# Designing a minibinder against an archaeal DHHA1 domain-containing protein

A phenylalanine sits partway along a strand of our target, an archaeal DHHA1 domain-containing protein, offering its aromatic ring to an approaching minibinder.

Target sequence: MVRYLHPELPFICVNESEGILKVSARGTRELVSKGLDLSFALREAAGAVSGNGGGHNVASGASIPLGSTEEFLSIADRIIGEQLRKNASGKAK

Starting binder: SKKIRMLIVVIAVKKDEVIVRFKPKDEDGERIYVKEYTLPKKNPEEVFEEIKSILEEILKEFLDEEDIEEILEILREVLEEAYKNN

Predicted starting complex, target first:
Amino acid sequence: MVRYLHPELPFICVNESEGILKVSARGTRELVSKGLDLSFALREAAGAVSGNGGGHNVASGASIPLGSTEEFLSIADRIIGEQLRKNASGKAK
Amino acid sequence: SKKIRMLIVVIAVKKDEVIVRFKPKDEDGERIYVKEYTLPKKNPEEVFEEIKSILEEILKEFLDEEDIEEILEILREVLEEAYKNN
Repeated sequence: MVRYLHPELPFICVNESEGILKVSARGTRELVSKGLDLSFALREAAGAVSGNGGGHNVASGASIPLGSTEEFLSIADRIIGEQLRKNASGKAK
Repeated sequence: SKKIRMLIVVIAVKKDEVIVRFKPKDEDGERIYVKEYTLPKKNPEEVFEEIKSILEEILKEFLDEEDIEEILEILREVLEEAYKNN
């Protein structure tokens, strides 16, 4: 199921209500055309904290250990930022 | 004038309270600030209305009404799931 979030804004929500943290991430087709791949970002970030993640380019999830929220988010933010920066290949830096 | 590049929301439903953290990342230096709210644990609809009021106040400077409503719908689903497990 593809979900459209109007802003060009990746959205990550973490549910810390249980002994395993549940993560939901959403994007848009427009973001995917600009290089976003939430499945990759969540798989990599969750794996780095001994969790498990994946899903679709525009909608993905993860389960991560209690206490790993900030490390997971930092890694996911870095990966997503790199994804979107790479696709801006026509821009000089 | 500021733009949000990424929105992060952390929700924790506990025995007597619900804790909500908003962690927007803006474009001005990739600064992340944290606003945290501790709400009494009421039924999920009442807690959602408090979250909605907070989020609308924070995000109205950055997003239009339609974008905020879409974010709120996702948060409603996450909150309902969090309540089912507690």

That phenylalanine is target F11. The binder's first strand pairs with the target backbone from P10 to E16, while its second helix lies across target F11 and C13. Basic binder side chains form salt bridges with target E16, E70 and D77. Below, residues belong to the binder unless marked as the target's. None of these binders has been made or tested, and every structure and binding effect is a prediction.

1. Consider M6L, V9I and E70R. Do they raise, lower or preserve binding? Result: They raise predicted binding. On the first strand, L6 trades contact with target I80 for target I12, while I9 keeps the backbone pairing. In the second helix, R70 only grazes the target, as the glutamate did. A snugger hydrophobic fit may help, but no swap can be credited alone. All three carry forward.

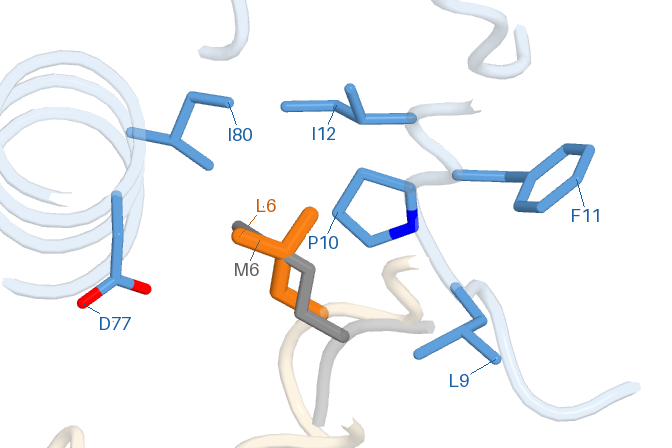
M6L is shown with the old side chain in gray, the new one in orange, and target residues including P10, I12, D77 and I80 in blue. Throughout, dashed lines are the polar contacts of just the one model drawn; the discussion ignores those that don't recur across predictions.

2. Before V13I, R21W and K25M go on the order sheet, do they hurt binding? Result: Yes, predicted binding suffers badly. These strand swaps remove, respectively, a backbone hydrogen bond to target S17 and salt bridges to target E16 and D77. The binder shifts, and R5 also loses its bridge to target D77. Nonpolar side chains seem a poor exchange near these acids, and the mutant is discarded.

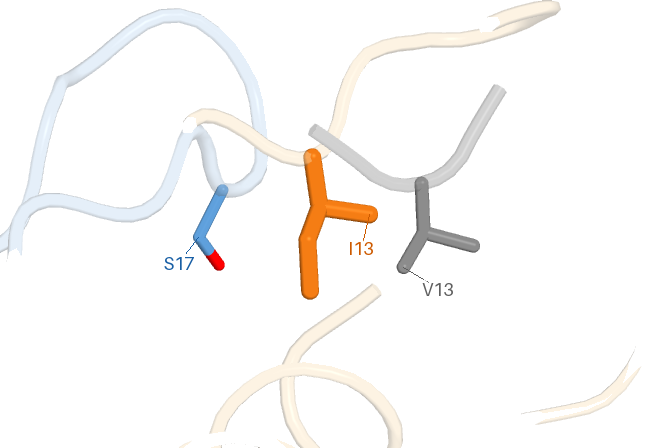
V13I is shown beside target S17.

3. Could you tell me whether V13T, K25G and V78L improve affinity? Result: No, predicted affinity is steady. Position 13 loses its bond to target S17, and glycine at 25 gives up target D77. In the second helix, the longer L78 reaches target F11 and S24 as well as C13. Gains and losses may cancel, and the best design so far stays.

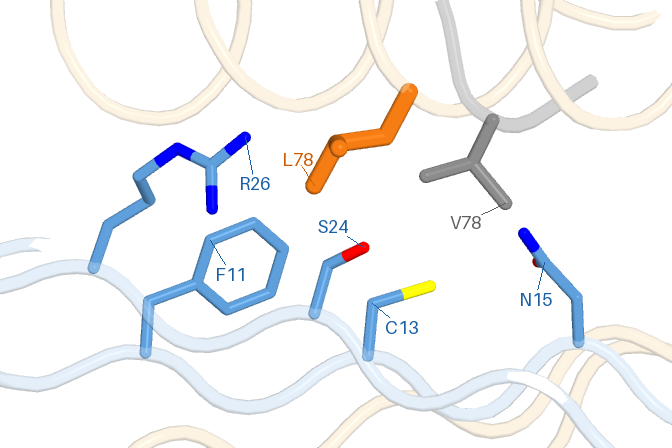
V78L is shown with target F11, C13 and S24.

4. Would leaving the mutant with L7W, R21K and N86I off the panel mean missing a better binder? Result: No, predicted binding declines, so it is dropped. W7 keeps leucine's strand contacts, and terminal position 86 has no lasting contact either way. K21 retains a positive charge but loses the bridge to target E16, perhaps because lysine is shorter than arginine, though that swap is not isolated.

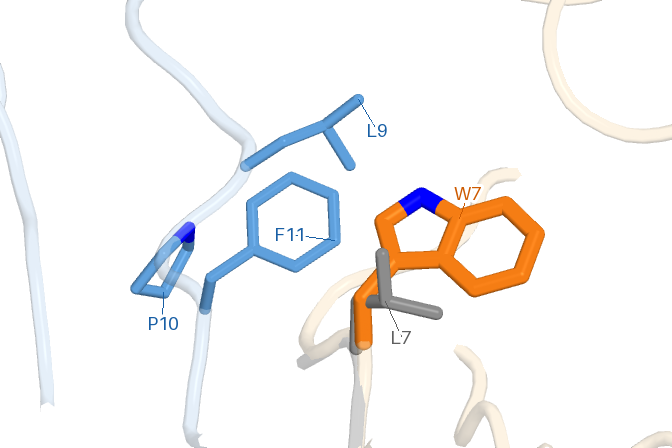
L7W is shown against target L9, P10 and F11.

5. If the binder carried E66R, would its binding get stronger? Result: No, modelled binding stays about the same. The glutamate in the second helix has no stable partner on the target, and arginine merely brushes target Y4. Charge appears to matter little at this fringe position, and E66 stays.

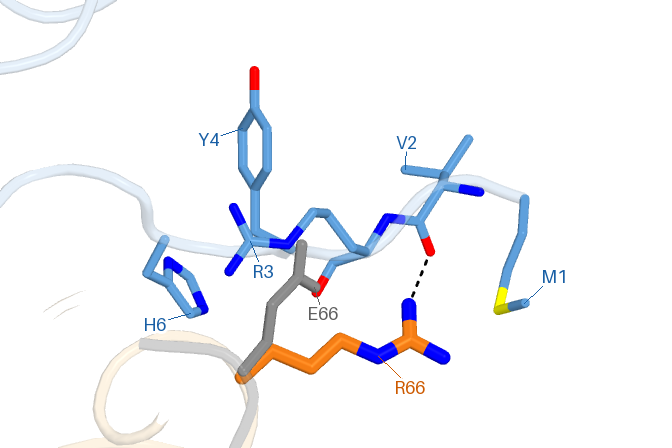
E66R is shown near target R3, Y4 and H6.

6. Could you check whether R5Y gives the target a stronger partner than the best design so far? Result: No, the prediction is a weaker one. On the first strand, tyrosine rests against target G81 and L84 and removes a like-charge pairing with target R85, but gives up the salt bridge to target D77. That bridge seems worth more than the new packing, so R5 remains.

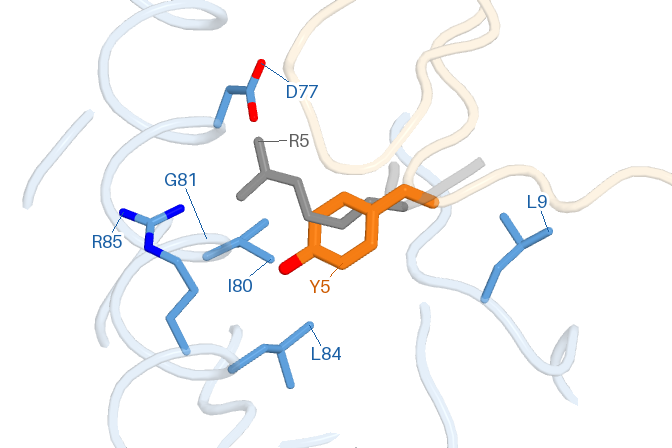
R5Y is shown with target D77, G81, L84 and R85.

7. Consider E81Q, A82V and N86M. Do they raise, lower or preserve binding? Result: They lower predicted binding and are not kept. Late in the second helix, Q81 loses faint contacts with target N15 and K22, while V82 settles against target N15. Position 86 stays unengaged. Elsewhere, A12 leaves target E16 and R21 gains a bridge to target E70. These mixed changes offer no clear cause.

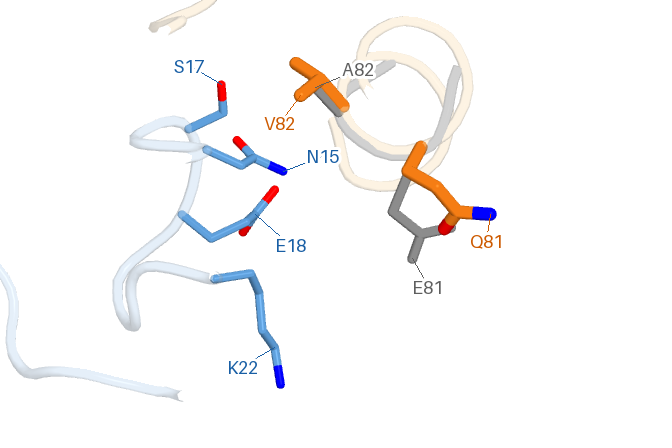
A82V and E81Q are shown with target N15, S17, E18 and K22.

8. Before we order L63V with I74F, does the pair hurt binding? Result: No, it is predicted to be essentially neutral. The shorter loop residue V63 draws back from target L9. In the second helix, F74 meets target F11 and R26 just as isoleucine did, while I9 loses touch with target F11. The larger ring finds no additional partners here, and the best design so far stands.

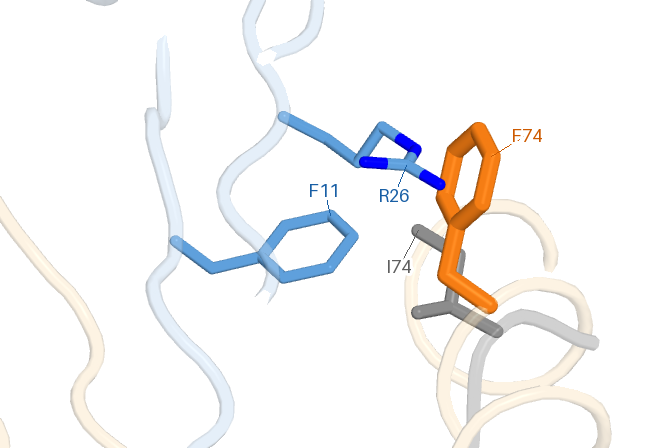
I74F is shown beside target F11 and R26.

9. Can you tell me whether I11K improves affinity? Result: No, predicted affinity drops sharply. I11 lies against target C13, and its backbone hydrogen-bonds to target V14 and E16. With lysine, the binder cannot be placed reliably, so there are no new contacts to read. Burying a charge beside the paired strands is a plausible cause, and I11 stays.

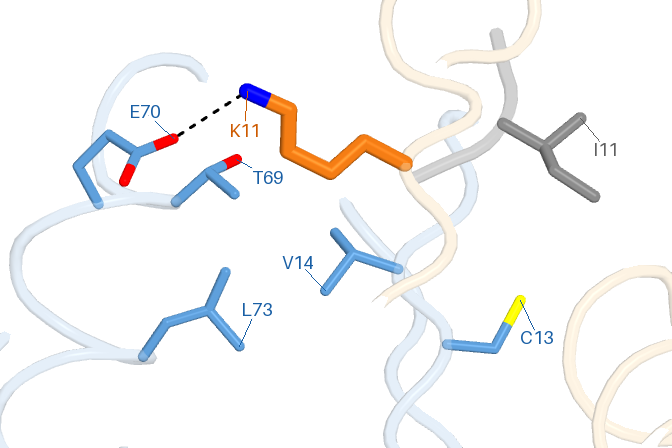
I11K is shown with target C13, V14, E70 and L73.

10. Would passing over the mutant with R5Y, I11Y and A82Y mean missing a better binder? Result: No, predicted binding declines steeply, and the mutant is set aside. No dependable arrangement of the complex emerges. R5Y is already unfavorable alone, and bulky rings replacing I11 beside target C13 and A82 near target N15 may add crowding, but their shares cannot be separated.

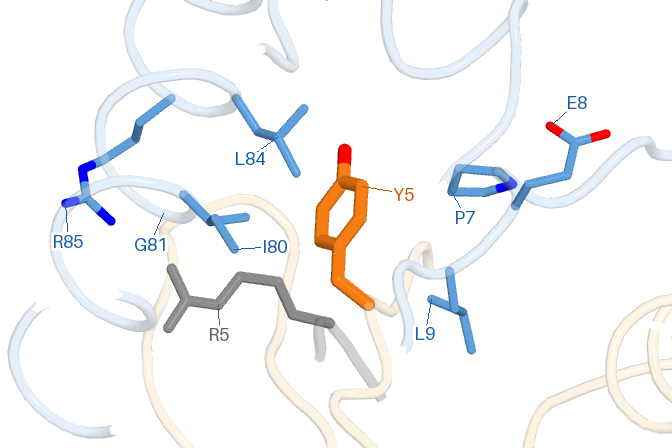
R5Y is shown among target L9, I80, G81, L84 and R85.

11. If the binder carried E27D and A82V, would binding get stronger? Result: No, it is expected to weaken, and neither swap is kept. Loop position 27 skims target R85 with either acid. As in mutant 7, V82 presses closer to target N15 than alanine does, and R21 gains target E70. The recurrence suggests that bulk at 82 is unwelcome, although A82V never appears alone.

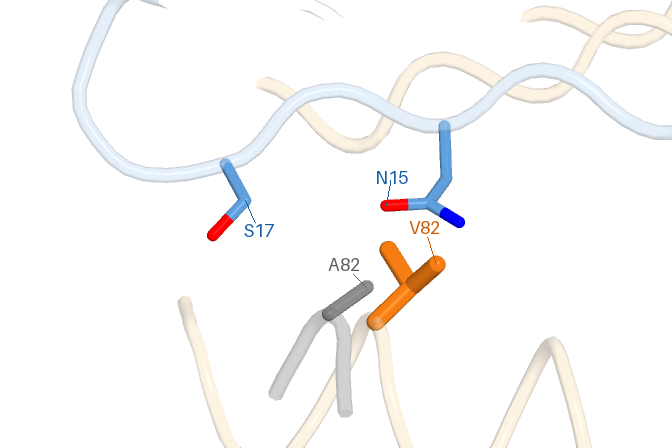
A82V is shown next to target N15 and S17.

12. Does D64P give the target a stronger partner than the best design so far? Result: Yes, the prediction is a stronger partner, and P64 carries forward. The aspartate has no lasting target contact, and proline only grazes target V2, while L75 gains contact with target C13. Proline restricts the backbone, so it may help by steadying the loop that leads into the second helix.

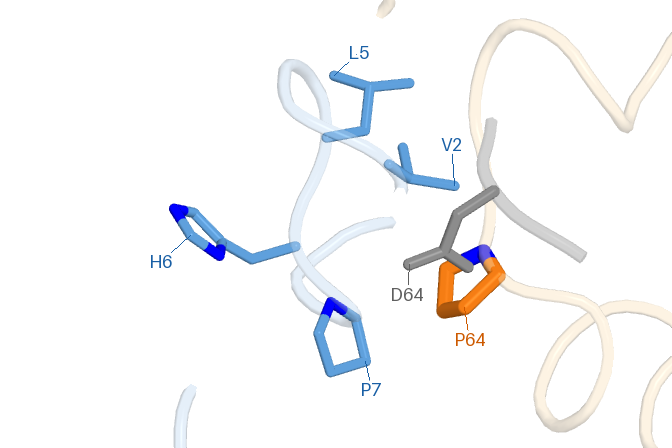
D64P is shown near target V2, L5, H6 and P7.

13. Consider L63V, I71A and I74F. Do they raise, lower or preserve binding? Result: They raise predicted binding, and all are kept. V63 eases off target L9, A71 still meets target F11, and F74 now reaches target I12, C13 and S24 besides F11 and R26. K3 gains a bridge to target E8, while L75 loses its packing. Compare mutant 8: shrinking residue 71 may let the ring settle, though P64 is also new since then.

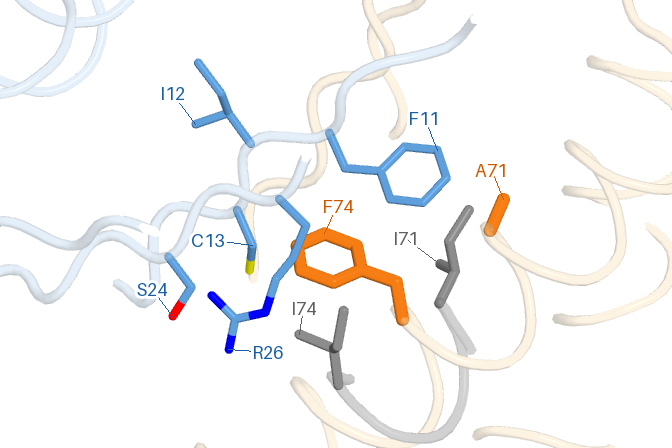
I74F and I71A are shown with target F11, I12, C13, S24 and R26.

14. Before L7Y, A71M and F74Y go on the order sheet, do they hurt binding? Result: Yes, predicted binding suffers greatly, and none is kept. Y7 and M71 retain their predecessors' partners. Y74 gains hydrogen bonds to the backbone of target S24 and A25 but leaves target I12 and C13, and K3 loses its bridge. Three enlarged side chains around target F11 may overcrowd it, outweighing the new bonds.

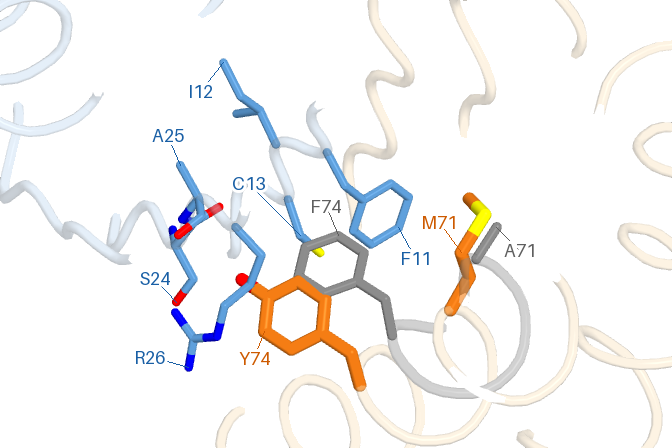
F74Y and A71M are shown with target F11, S24, A25 and R26.

15. Could you tell me whether I4L and V78N improve affinity? Result: Yes, predicted affinity improves, and both carry forward. Loop residue L4 touches target L9 as isoleucine did, and V63 now joins it. In the second helix, N78 keeps valine's contact with target C13 and adds a hydrogen bond to target S24. Pairing an amide with that serine is a likely contributor, though the swaps come together.

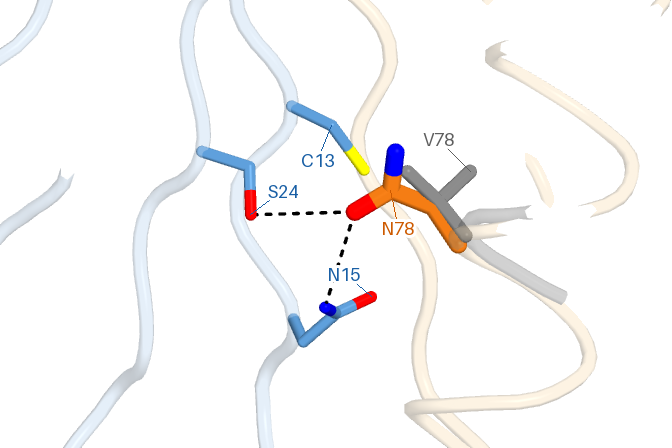
V78N is shown with target C13, N15 and S24.

16. Would leaving K3I with R70Q off the panel mean missing a better binder? Result: No, computed binding declines, so the pair is dropped. I3 cannot form lysine's salt bridge to target E8, and Q70 keeps target F11 but loses target P7. D67 also loses its hydrogen bond to the backbone of target E8. Together the swaps appear to loosen the hold on this target loop.

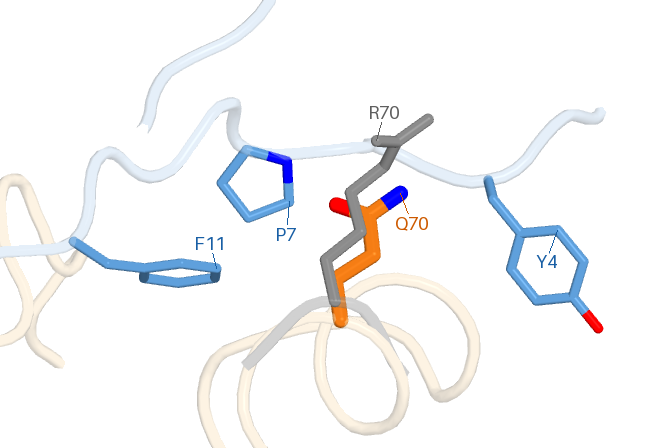
R70Q is shown with target Y4, P7 and F11.

17. If the binder carried V10L, D67V and E81A, would binding get stronger? Result: No, predicted binding stays about the same. Position 10 moves its contact from target E16 to V14, position 67 trades target P7 and E8 for F11, and position 81 remains marginal. K3 and R21 lose their salt bridges, but R70 picks up target E8, which may partly compensate. The best design so far is unchanged.

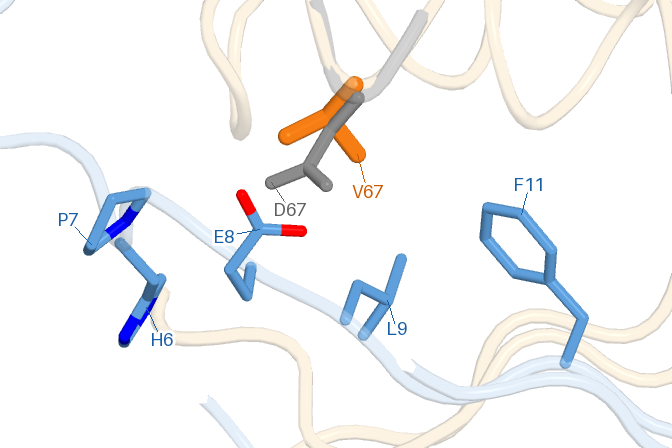
D67V is shown with target P7, E8, L9 and F11.

18. Could you check whether K60E gives the target a stronger partner? Result: No, the prediction is an equivalent one. Neither side chain engages the target from this spot in the first helix, which probably explains why reversing the charge is tolerated. Farther away, A12 and V13 regain contacts with target E16 and S17 without evident benefit. K60 stays.

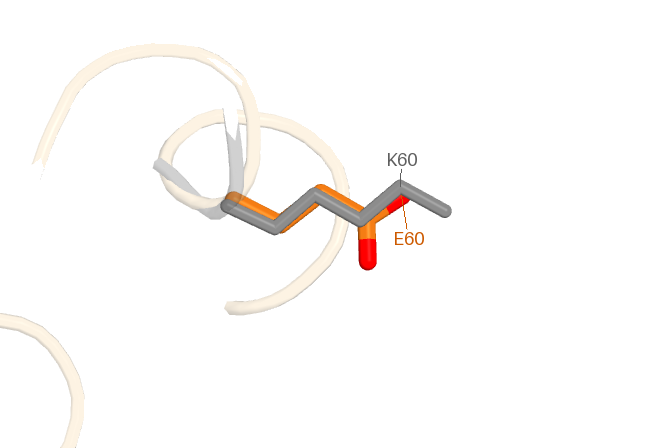
K60E is shown with no target residue close enough to draw.

19. Consider A12N, I51L and E57G. Do they raise, lower or preserve binding? Result: They preserve predicted binding and are not adopted. On the first strand, N12 meets target E16 more fully than alanine, while first-helix positions 51 and 57 stay out of contact. V13 bonds to target S17 and N85 touches target E18, but extra contacts along this loop again seem to add little.

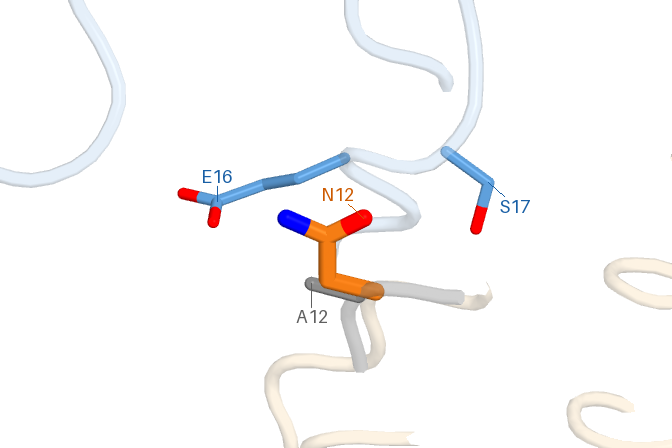
A12N is shown beside target E16 and S17.

The best design overall is mutant 15, which carries I4L, M6L, V9I, L63V, D64P, E70R, I71A, I74F and V78N. It is predicted to bind far better than the starting binder, and its interface is modelled with confidence.

Final binder: SKKLRLLIIVIAVKKDEVIVRFKPKDEDGERIYVKEYTLPKKNPEEVFEEIKSILEEILKEFVPEEDIERALEFLRENLEEAYKNN

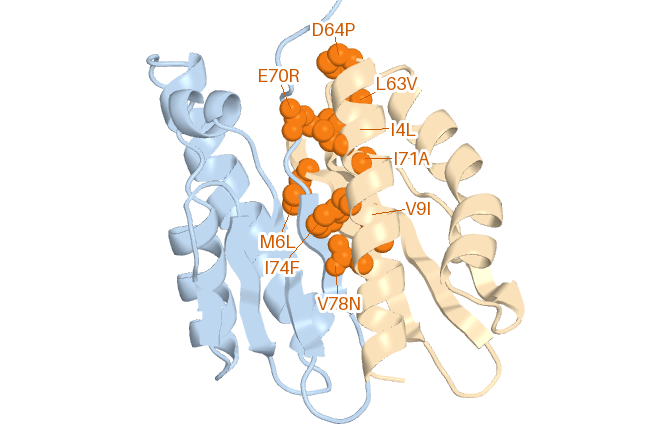
The whole final complex is shown with the target in pale blue, the binder in pale orange, and side chains that differ from the start as orange spheres.

What does this target want from a binder? The predictions favor a hydrophobic strand whose backbone pairs through L7, I9 and I11 with target P10, I12, V14 and E16, with L6 packing alongside. Keep isoleucine at 11 and avoid lysine there. Over target F11 and C13, they favor phenylalanine at 74 combined with a small residue at 71, and asparagine at 78 within reach of target S24. These helix preferences come from grouped swaps, so treat them as combinations.

Around that core, the predictions favor proline at loop position 64, aliphatic residues at 4 and 63 against target L9, and positive charges facing the target's acids. The clearest case is R5 with target D77, with less direct support for K3 with target E8 and R21 with target E16. They disfavor exchanging those salt bridges for nonpolar bulk, enlarging several residues around target F11 at once and, more tentatively, growing the alanine at 82.